Notebook: minibinder variants against an Ssb-like OB-fold domain

The target is the single-stranded DNA binding protein Ssb-like OB fold domain-containing protein.

Target sequence: MTIEDAKNQRSDITLQGTIEEKGEPRTVNTKYGETQVCDSYLKDETGRIKLTLWGEDIEKVKNGDTVSIQGAYTTTFRNEVQLNVPKKNGKLEVISN
Starting binder sequence: SREIVDAIIEMVKSAKGKDVFEAMDEADDILAELMLEGGLDDDDYYYFMAEMDEYLDEIEDNN

In silico complex, binder last:
Amino acid sequence: MTIEDAKNQRSDITLQGTIEEKGEPRTVNTKYGETQVCDSYLKDETGRIKLTLWGEDIEKVKNGDTVSIQGAYTTTFRNEVQLNVPKKNGKLEVISN
Amino acid sequence: SREIVDAIIEMVKSAKGKDVFEAMDEADDILAELMLEGGLDDDDYYYFMAEMDEYLDEIEDNN
Repeated sequence: MTIEDAKNQRSDITLQGTIEEKGEPRTVNTKYGETQVCDSYLKDETGRIKLTLWGEDIEKVKNGDTVSIQGAYTTTFRNEVQLNVPKKNGKLEVISN
Repeated sequence: SREIVDAIIEMVKSAKGKDVFEAMDEADDILAELMLEGGLDDDDYYYFMAEMDEYLDEIEDNN
């Protein structure tokens, strides 16, 4: 599956790509505690998609890393499709350093 | 404000007969409009994202 394909799918998204434009972490206070969030982009041969990194995933990845994503879903905010990886039922792994 | 975001979250959770992703799309549109008007900020949207992510995990676990 490519990023172009993923932009047309709502859930159960499995894809690989390269991390770029990783931003600065920010603190978010939720009902269940404090967490960190960080914006980035995932890129492949077909394009790029916004990828928001949460918690421990932030420290796992750096610009240029190739990651494998499973169980993701998309949302559209301000006319931009975003890829989201649920903490419990999704997975993000670095497969190339 | 947090109260406005909580109301939008509850709207998604209460969307009977709707696909959850359709309800989330409607919520994203509302949030984007409120942020354009200056009523919410980026931290409010990140809070919404975190709560929706947890909600999706919860409903998947209960099914």

Every structure and every outcome here is computed by a structure prediction model; no assay has measured any of them.

The first variant carries two swaps in the binder, A32G and E54Q, and is compared with the starting design, the first incumbent. A32, on helix 2, rests against the target's F77; E54, on helix 3, lies along the target's Y32. The variant is about as likely to bind as the incumbent, by the model, so the incumbent stays. G32 all but loses F77, while Q54 keeps its place on Y32. The methyl group given up is small, which may be why little changes.

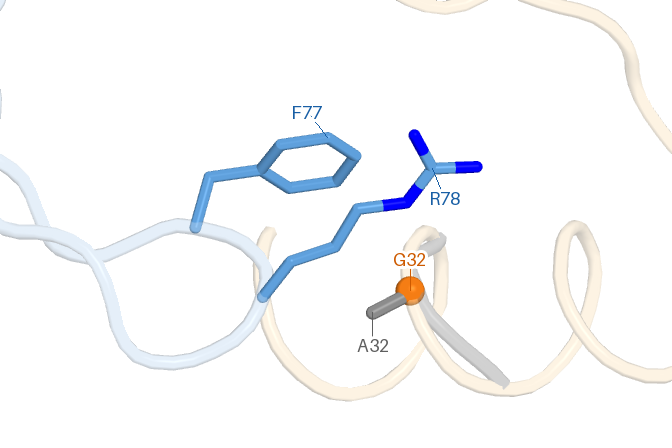
Close-up of A32G near the target's F77 and R78, with the old side chain in gray, the new one in orange and the target's residues in blue. Only one of the repeated predictions is pictured each time, with dashes for its possible hydrogen bonds; the description keeps to bonds found in a majority of the models.

Next comes D43N alone. D43 sits on helix 3 and forms a salt bridge with the target's R26. Predicted affinity is essentially unchanged, and the swap is not kept. N43 has no charge to offer R26 and scarcely meets it. The binder's D42 also pairs with R26 in the incumbent, so one acid there may be enough.

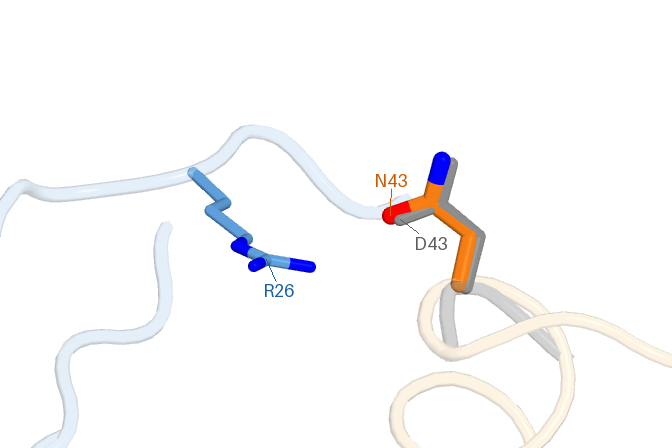
Close-up of D43N beside the target's R26.

The third variant joins D42A and D61S, both on helix 3. In the incumbent, D42 forms a salt bridge with the target's R26, and D61 forms one with the target's K88. The model sees no real difference in binding, and the incumbent stands. A42 hardly reaches R26, but S61 hydrogen-bonds to the target's N89, and the binder's E54 now pairs with K88. That replacement charge may offset part of the loss.

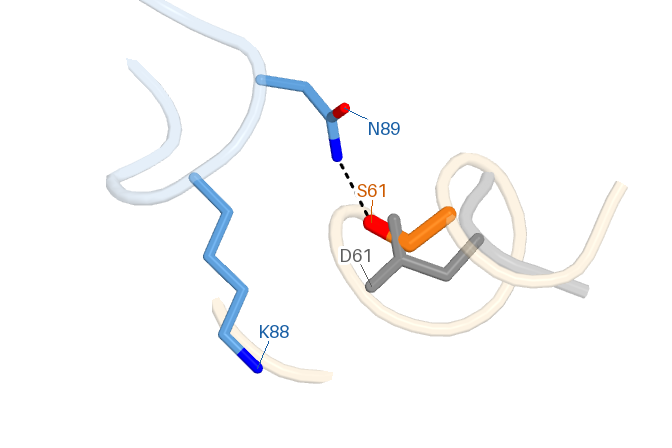
Close-up of D61S beside the target's K88 and N89.

D6A changes helix 1, where D6 only grazes the target's K31. The variant is neither more nor less likely to bind, by the model, and is set aside. A6 has no lasting contact with the target. Two hydrogen bonds to target backbone also disappear elsewhere, from the binder's R2 to N29 and from its E51 to K31. D6 had little contact to lose, which fits the flat result.

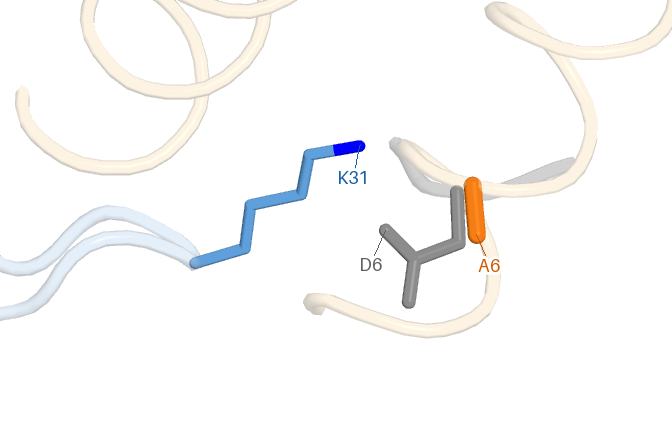
Close-up of D6A near the target's K31.

D25E/Y46E puts glutamate at two positions. D25, on helix 2, forms a salt bridge with the target's R10. Y46, on helix 3, lies against R26, V28, V37 and D39 of the target and hydrogen-bonds to D39. This variant is less likely to bind, by the model, and the incumbent is unchanged. The model does not settle on a position for either new side chain. At 46, a likely problem is trading a broad aromatic ring for a charge near V28, V37 and the acidic D39, though the pair does not show how much each swap costs.

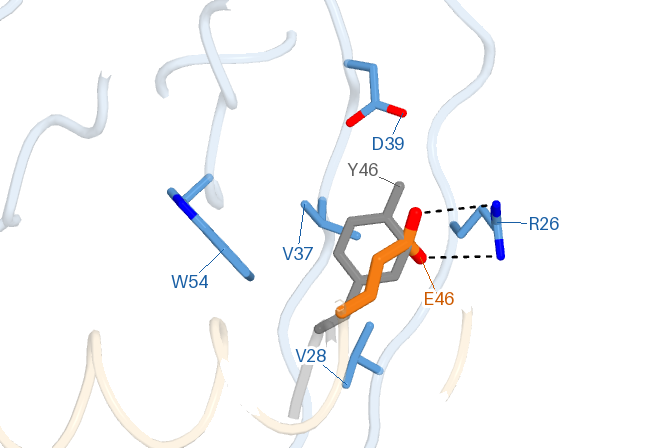
Close-up of Y46E among the target's R26, V28, V37, D39 and W54.

D28L/E60K follows. D28, on helix 2, only brushes the target's T75, T76 and F77; E60, near the end of helix 3, rests on the target's N89. This variant is more likely to bind, by the model, and becomes the new incumbent, so both swaps are carried forward. L28 lies against T75 and F77, while K60 forms a salt bridge with the target's D12 and stays on N89. A greasy side chain suits F77 and a positive one suits D12, so either swap could plausibly help; they were not tried apart.

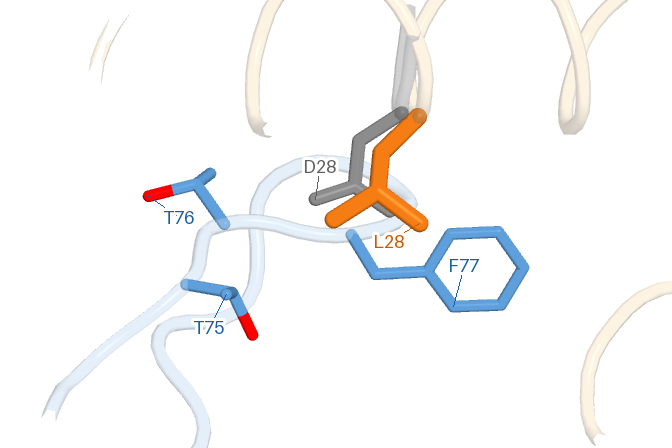
Close-up of D28L beside the target's T75, T76 and F77.

E51D/E54D shortens two acids on helix 3. In the new incumbent, E51 touches the target's K31 and Y32 and hydrogen-bonds to Y32, and E54 lies along Y32. Predicted affinity holds level, and neither swap is retained. D51 forms a salt bridge with K31 and keeps its bond to Y32; D54 adds another hydrogen bond to Y32. Against that, the binder's M49 loses the target's W54, and its K13 comes close to the like-charged K31. The gains and losses may roughly cancel.

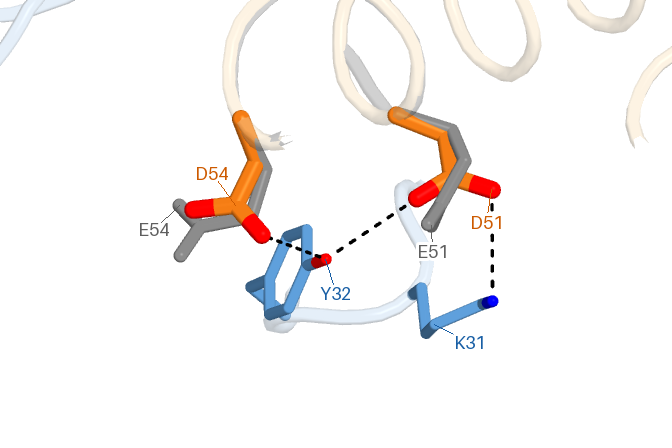
Close-up of E51D and E54D around the target's K31 and Y32.

F21L/D43N brings back the asparagine tried earlier, now with a helix 2 swap. F21 rests on the target's R10, S11 and Y73, and its backbone hydrogen-bonds to R10; D43 holds its salt bridge with R26. By the model, binding is about as likely as before, and the incumbent remains. L21 keeps the backbone bond and its contact with R10 and Y73 but leaves S11. N43 gives up R26 for a glancing touch on the target's T27. Leucine is still greasy, which may explain why Y73 accepts it.

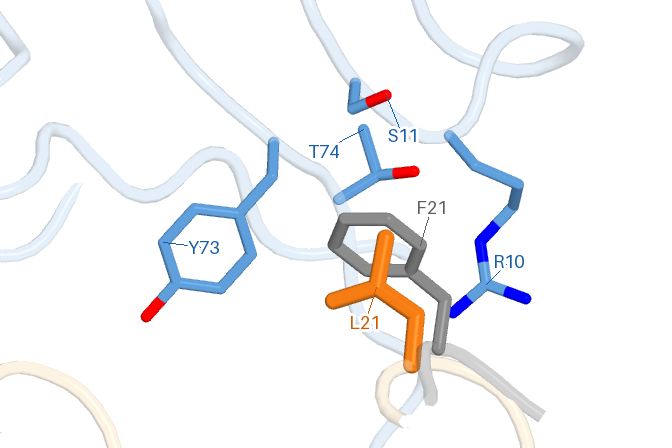
Close-up of F21L beside the target's R10, S11, Y73 and T74.

In E22D/E54D, E22 on helix 2 has only a marginal contact with the target's R10, and E54 lies along Y32. The predicted affinity does not move appreciably, so these swaps are dropped too. D22 forms a salt bridge with R10, and D54 again hydrogen-bonds to Y32. The binder's E51, however, trades its contacts with Y32 for a salt bridge with K31, and M49 again loses W54. As all the acids involved keep their charge, a small net effect is unsurprising.

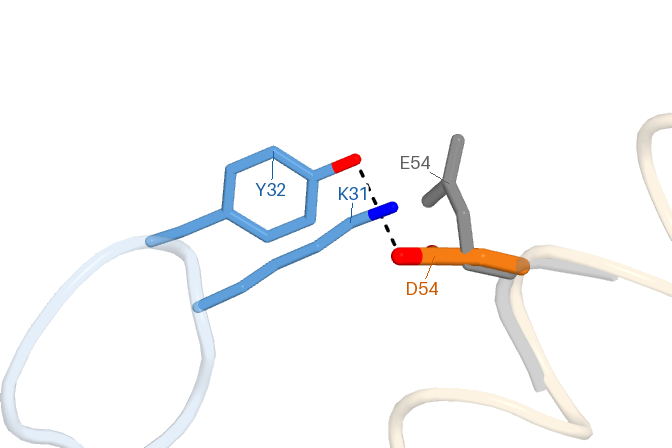
Close-up of E54D beside the target's K31 and Y32.

L31I/D43N pairs a helix 2 swap with the familiar one on helix 3. L31 rests on the target's F77, and D43 forms its salt bridge with R26. The variant is more likely to bind, by the model; it is the new incumbent, and both swaps stay. I31 has only slight contact with F77. N43 now lies against the target's V28 and N29 and hydrogen-bonds to the backbone of N29, while the binder's Y46 gains a hydrogen bond to R26. Asparagine is polar without being charged, which may suit this spot, but D43N made no difference in two earlier variants, so the gain cannot be assigned to it alone.

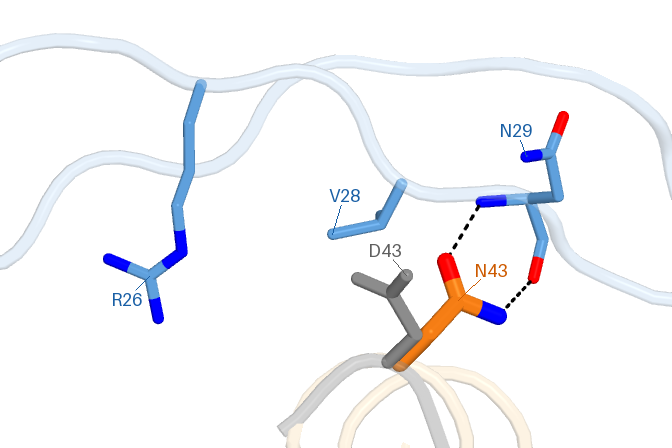
Close-up of D43N beside the target's R26, V28 and N29.

E51D is now tried by itself. E51 touches the target's Y32 and hydrogen-bonds to it. The model rates the two designs about equally likely to bind, and the incumbent keeps glutamate. D51 holds the bond to Y32 and adds a salt bridge with K31, while the binder's K13 again sits near K31, charge against charge. The shorter acid keeps the same charge, so a small effect is reasonable.

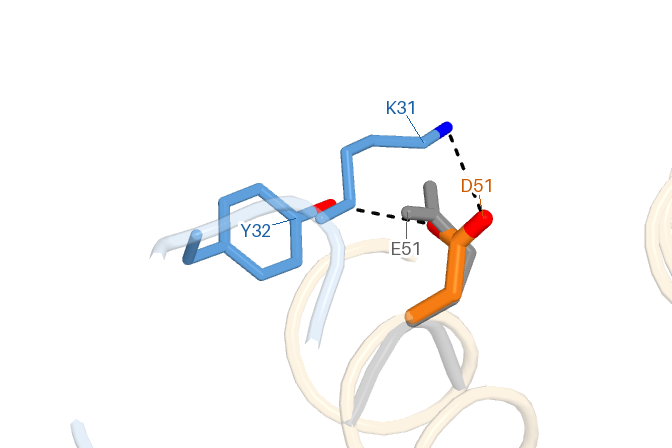
Close-up of E51D beside the target's K31 and Y32.

N43D/Y45K reverses one carried swap and adds a lysine, both on helix 3. N43 touches V28 and N29 and bonds to the backbone of N29; Y45 lies against the target's F77 and hydrogen-bonds to Q82. The result is less likely to bind, by the model, and is not carried forward. D43 finds no lasting contact, and K45 stays on F77 but loses Q82 and sits near the target's K50. Two positive charges close together are a probable cost, though the loss at 43 may contribute as well.

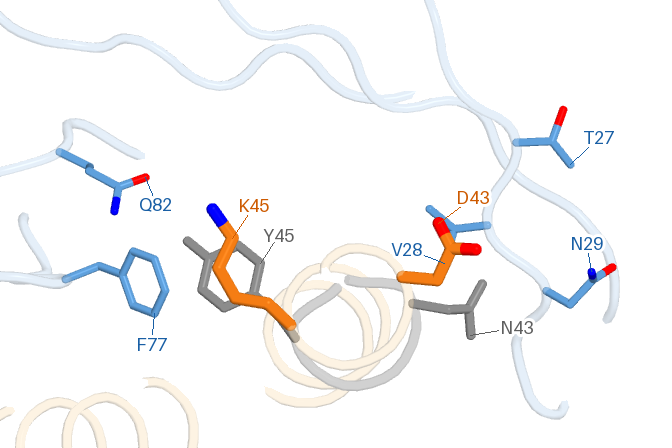
Close-up of Y45K and N43D near the target's T27, V28, N29, F77 and Q82.

F21E/D57P changes one position on each side of the interface. F21 touches R10, S11 and Y73, with its backbone bonded to R10. D57, on helix 3, hydrogen-bonds to the side chain of N89 and to the backbones of K88 and N89, and rests on both residues. Predicted affinity is lower, and the incumbent stays. E21 keeps R10 but leaves Y73 and S11; P57 meets only the target's P86. Proline's side chain cannot form the hydrogen bonds aspartate makes, which probably hurts, but the share due to F21E is unknown.

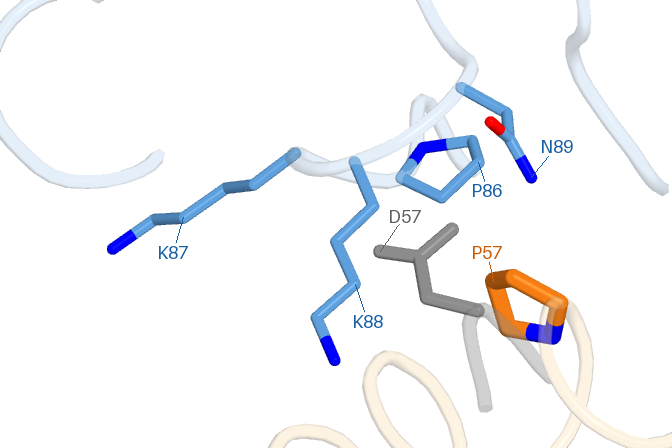
Close-up of D57P beside the target's P86, K87, K88 and N89.

D25Y is a single swap on helix 2. D25 forms a salt bridge with R10, touches T75 and T76, and hydrogen-bonds to the backbone of T76. The variant is far less likely to bind, by the model, and is rejected. Y25 does make contacts, with R10, T74 and T75, and hydrogen-bonds to T74, but F21 loses its backbone bond to R10 and N43 loses its bond to N29. Tyrosine is bulkier and lacks the charge that pairs with R10, a plausible reason for the drop.

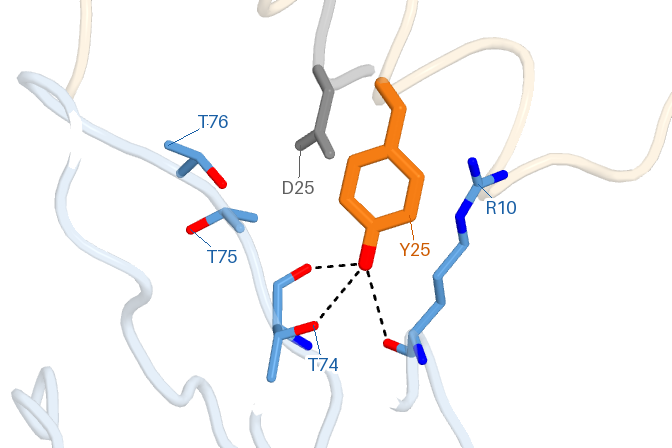
Close-up of D25Y among the target's R10, T74, T75 and T76.

M24K/D61H places a lysine on helix 2 and a histidine near the end of helix 3. M24 has light contact with Y73 and T75; D61 forms a salt bridge with K88 and hydrogen-bonds to N89. Predicted affinity is much lower, and the incumbent holds. K24 hydrogen-bonds to Y73 and rests on T75, while H61 keeps N89 but loses K88. N43 also lets go of V28 and the backbone of N29. The local contacts do not fully explain so large a drop, and the two swaps cannot be separated.

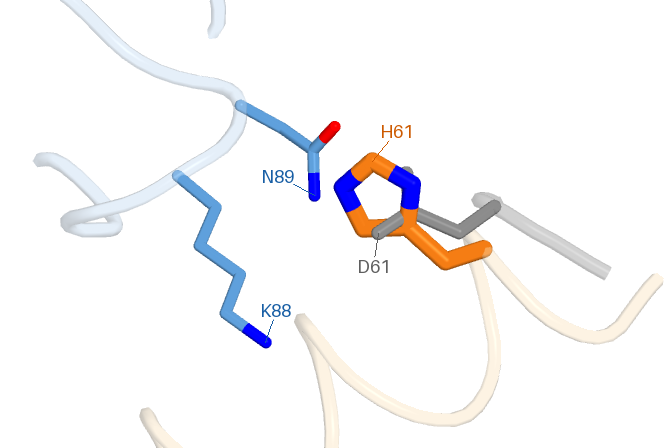
Close-up of D61H beside the target's K88 and N89.

M35Y alters helix 2 where M35 lies on the target's F77. The variant is less likely to bind, by the model, so methionine remains. Y35 turns up against the target's R78 instead, and the binder's I31 moves onto F77. The larger, stiffer ring may not fit where the slim, flexible methionine did.

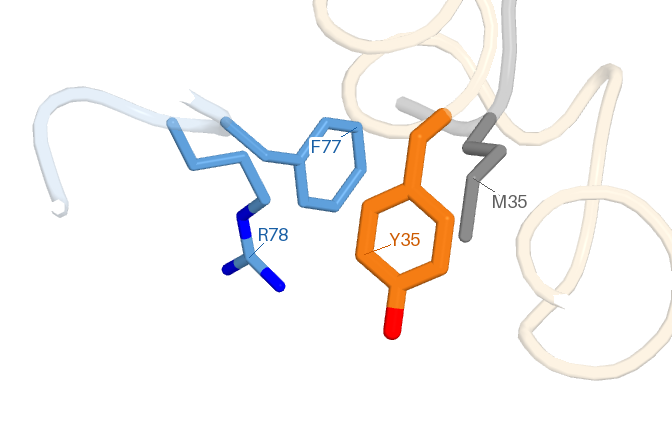
Close-up of M35Y beside the target's F77 and R78.

L56I is a subtle swap on helix 3, where L56 rests on the target's Y73. It is more likely to bind, by the model, and becomes the incumbent, with I56 carried forward. I56 still lies on Y73. Nearby, the binder's M24 gains T75, and D53 comes to rest on Y73 and bonds to it through its backbone, while two other hydrogen bonds are lost: Y45 to Q82, and D53 to the backbone of K87. Isoleucine is as greasy as leucine but differently branched, which may let the neighbors settle closer; the contacts only hint at this.

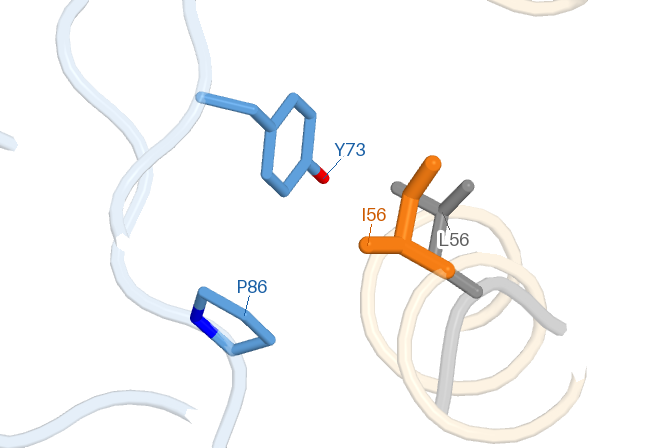
Close-up of L56I beside the target's Y73 and P86.

This last incumbent is the overall best: the starting design plus D28L, L31I, D43N, L56I and E60K. By the model, it is far more likely to bind than the start.

Final binder sequence: SREIVDAIIEMVKSAKGKDVFEAMDEALDIIAELMLEGGLDDNDYYYFMAEMDEYIDEIKDNN

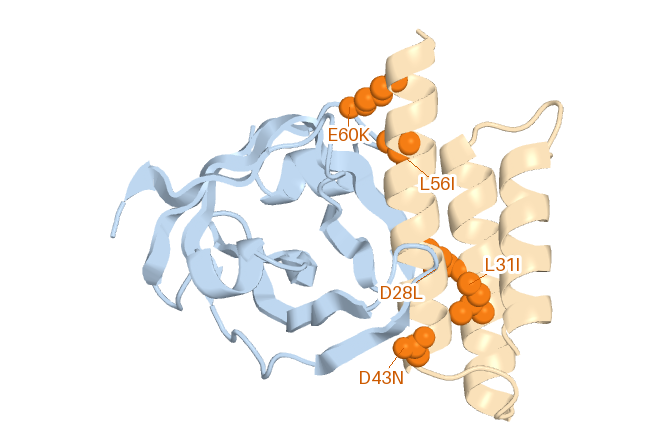
The whole final complex, with the target in pale blue, the binder in pale orange and the side chains that differ from the start as orange spheres.

What the predictions favor is a binder that lays helices 2 and 3 on the target, with greasy side chains over its aromatic residues and acids facing its basic ones. Over F77, they favor keeping the slim M35 rather than tyrosine, and the aromatic Y45 probably over lysine. Over Y73, isoleucine at 56 is favored over leucine; position 21 tolerates leucine, while glutamate there is suspect only as part of a pair. Y46 spans R26, V28, V37, T52 and W54, and an aromatic ring looks right for it, though its one replacement came with another swap.

D25 is the acid to protect: tyrosine there is strongly disfavored, and glutamate fared poorly alongside Y46E. D57 probably deserves the same care for its hydrogen bonds around K88 and N89. Other acids are more forgiving: E51 and E54 accept small changes, and losing D42 and D61 together cost little in the starting design. N43 and I31 are favored as a pair, as are L28 and K60, without a verdict on any one of the four. The things to avoid are a bulky ring in place of D25 or M35 and, more tentatively, a lysine near K50, a proline at 57 or a lysine at 24. Lysine is not ruled out everywhere, since K60 sits well beside the acidic D12.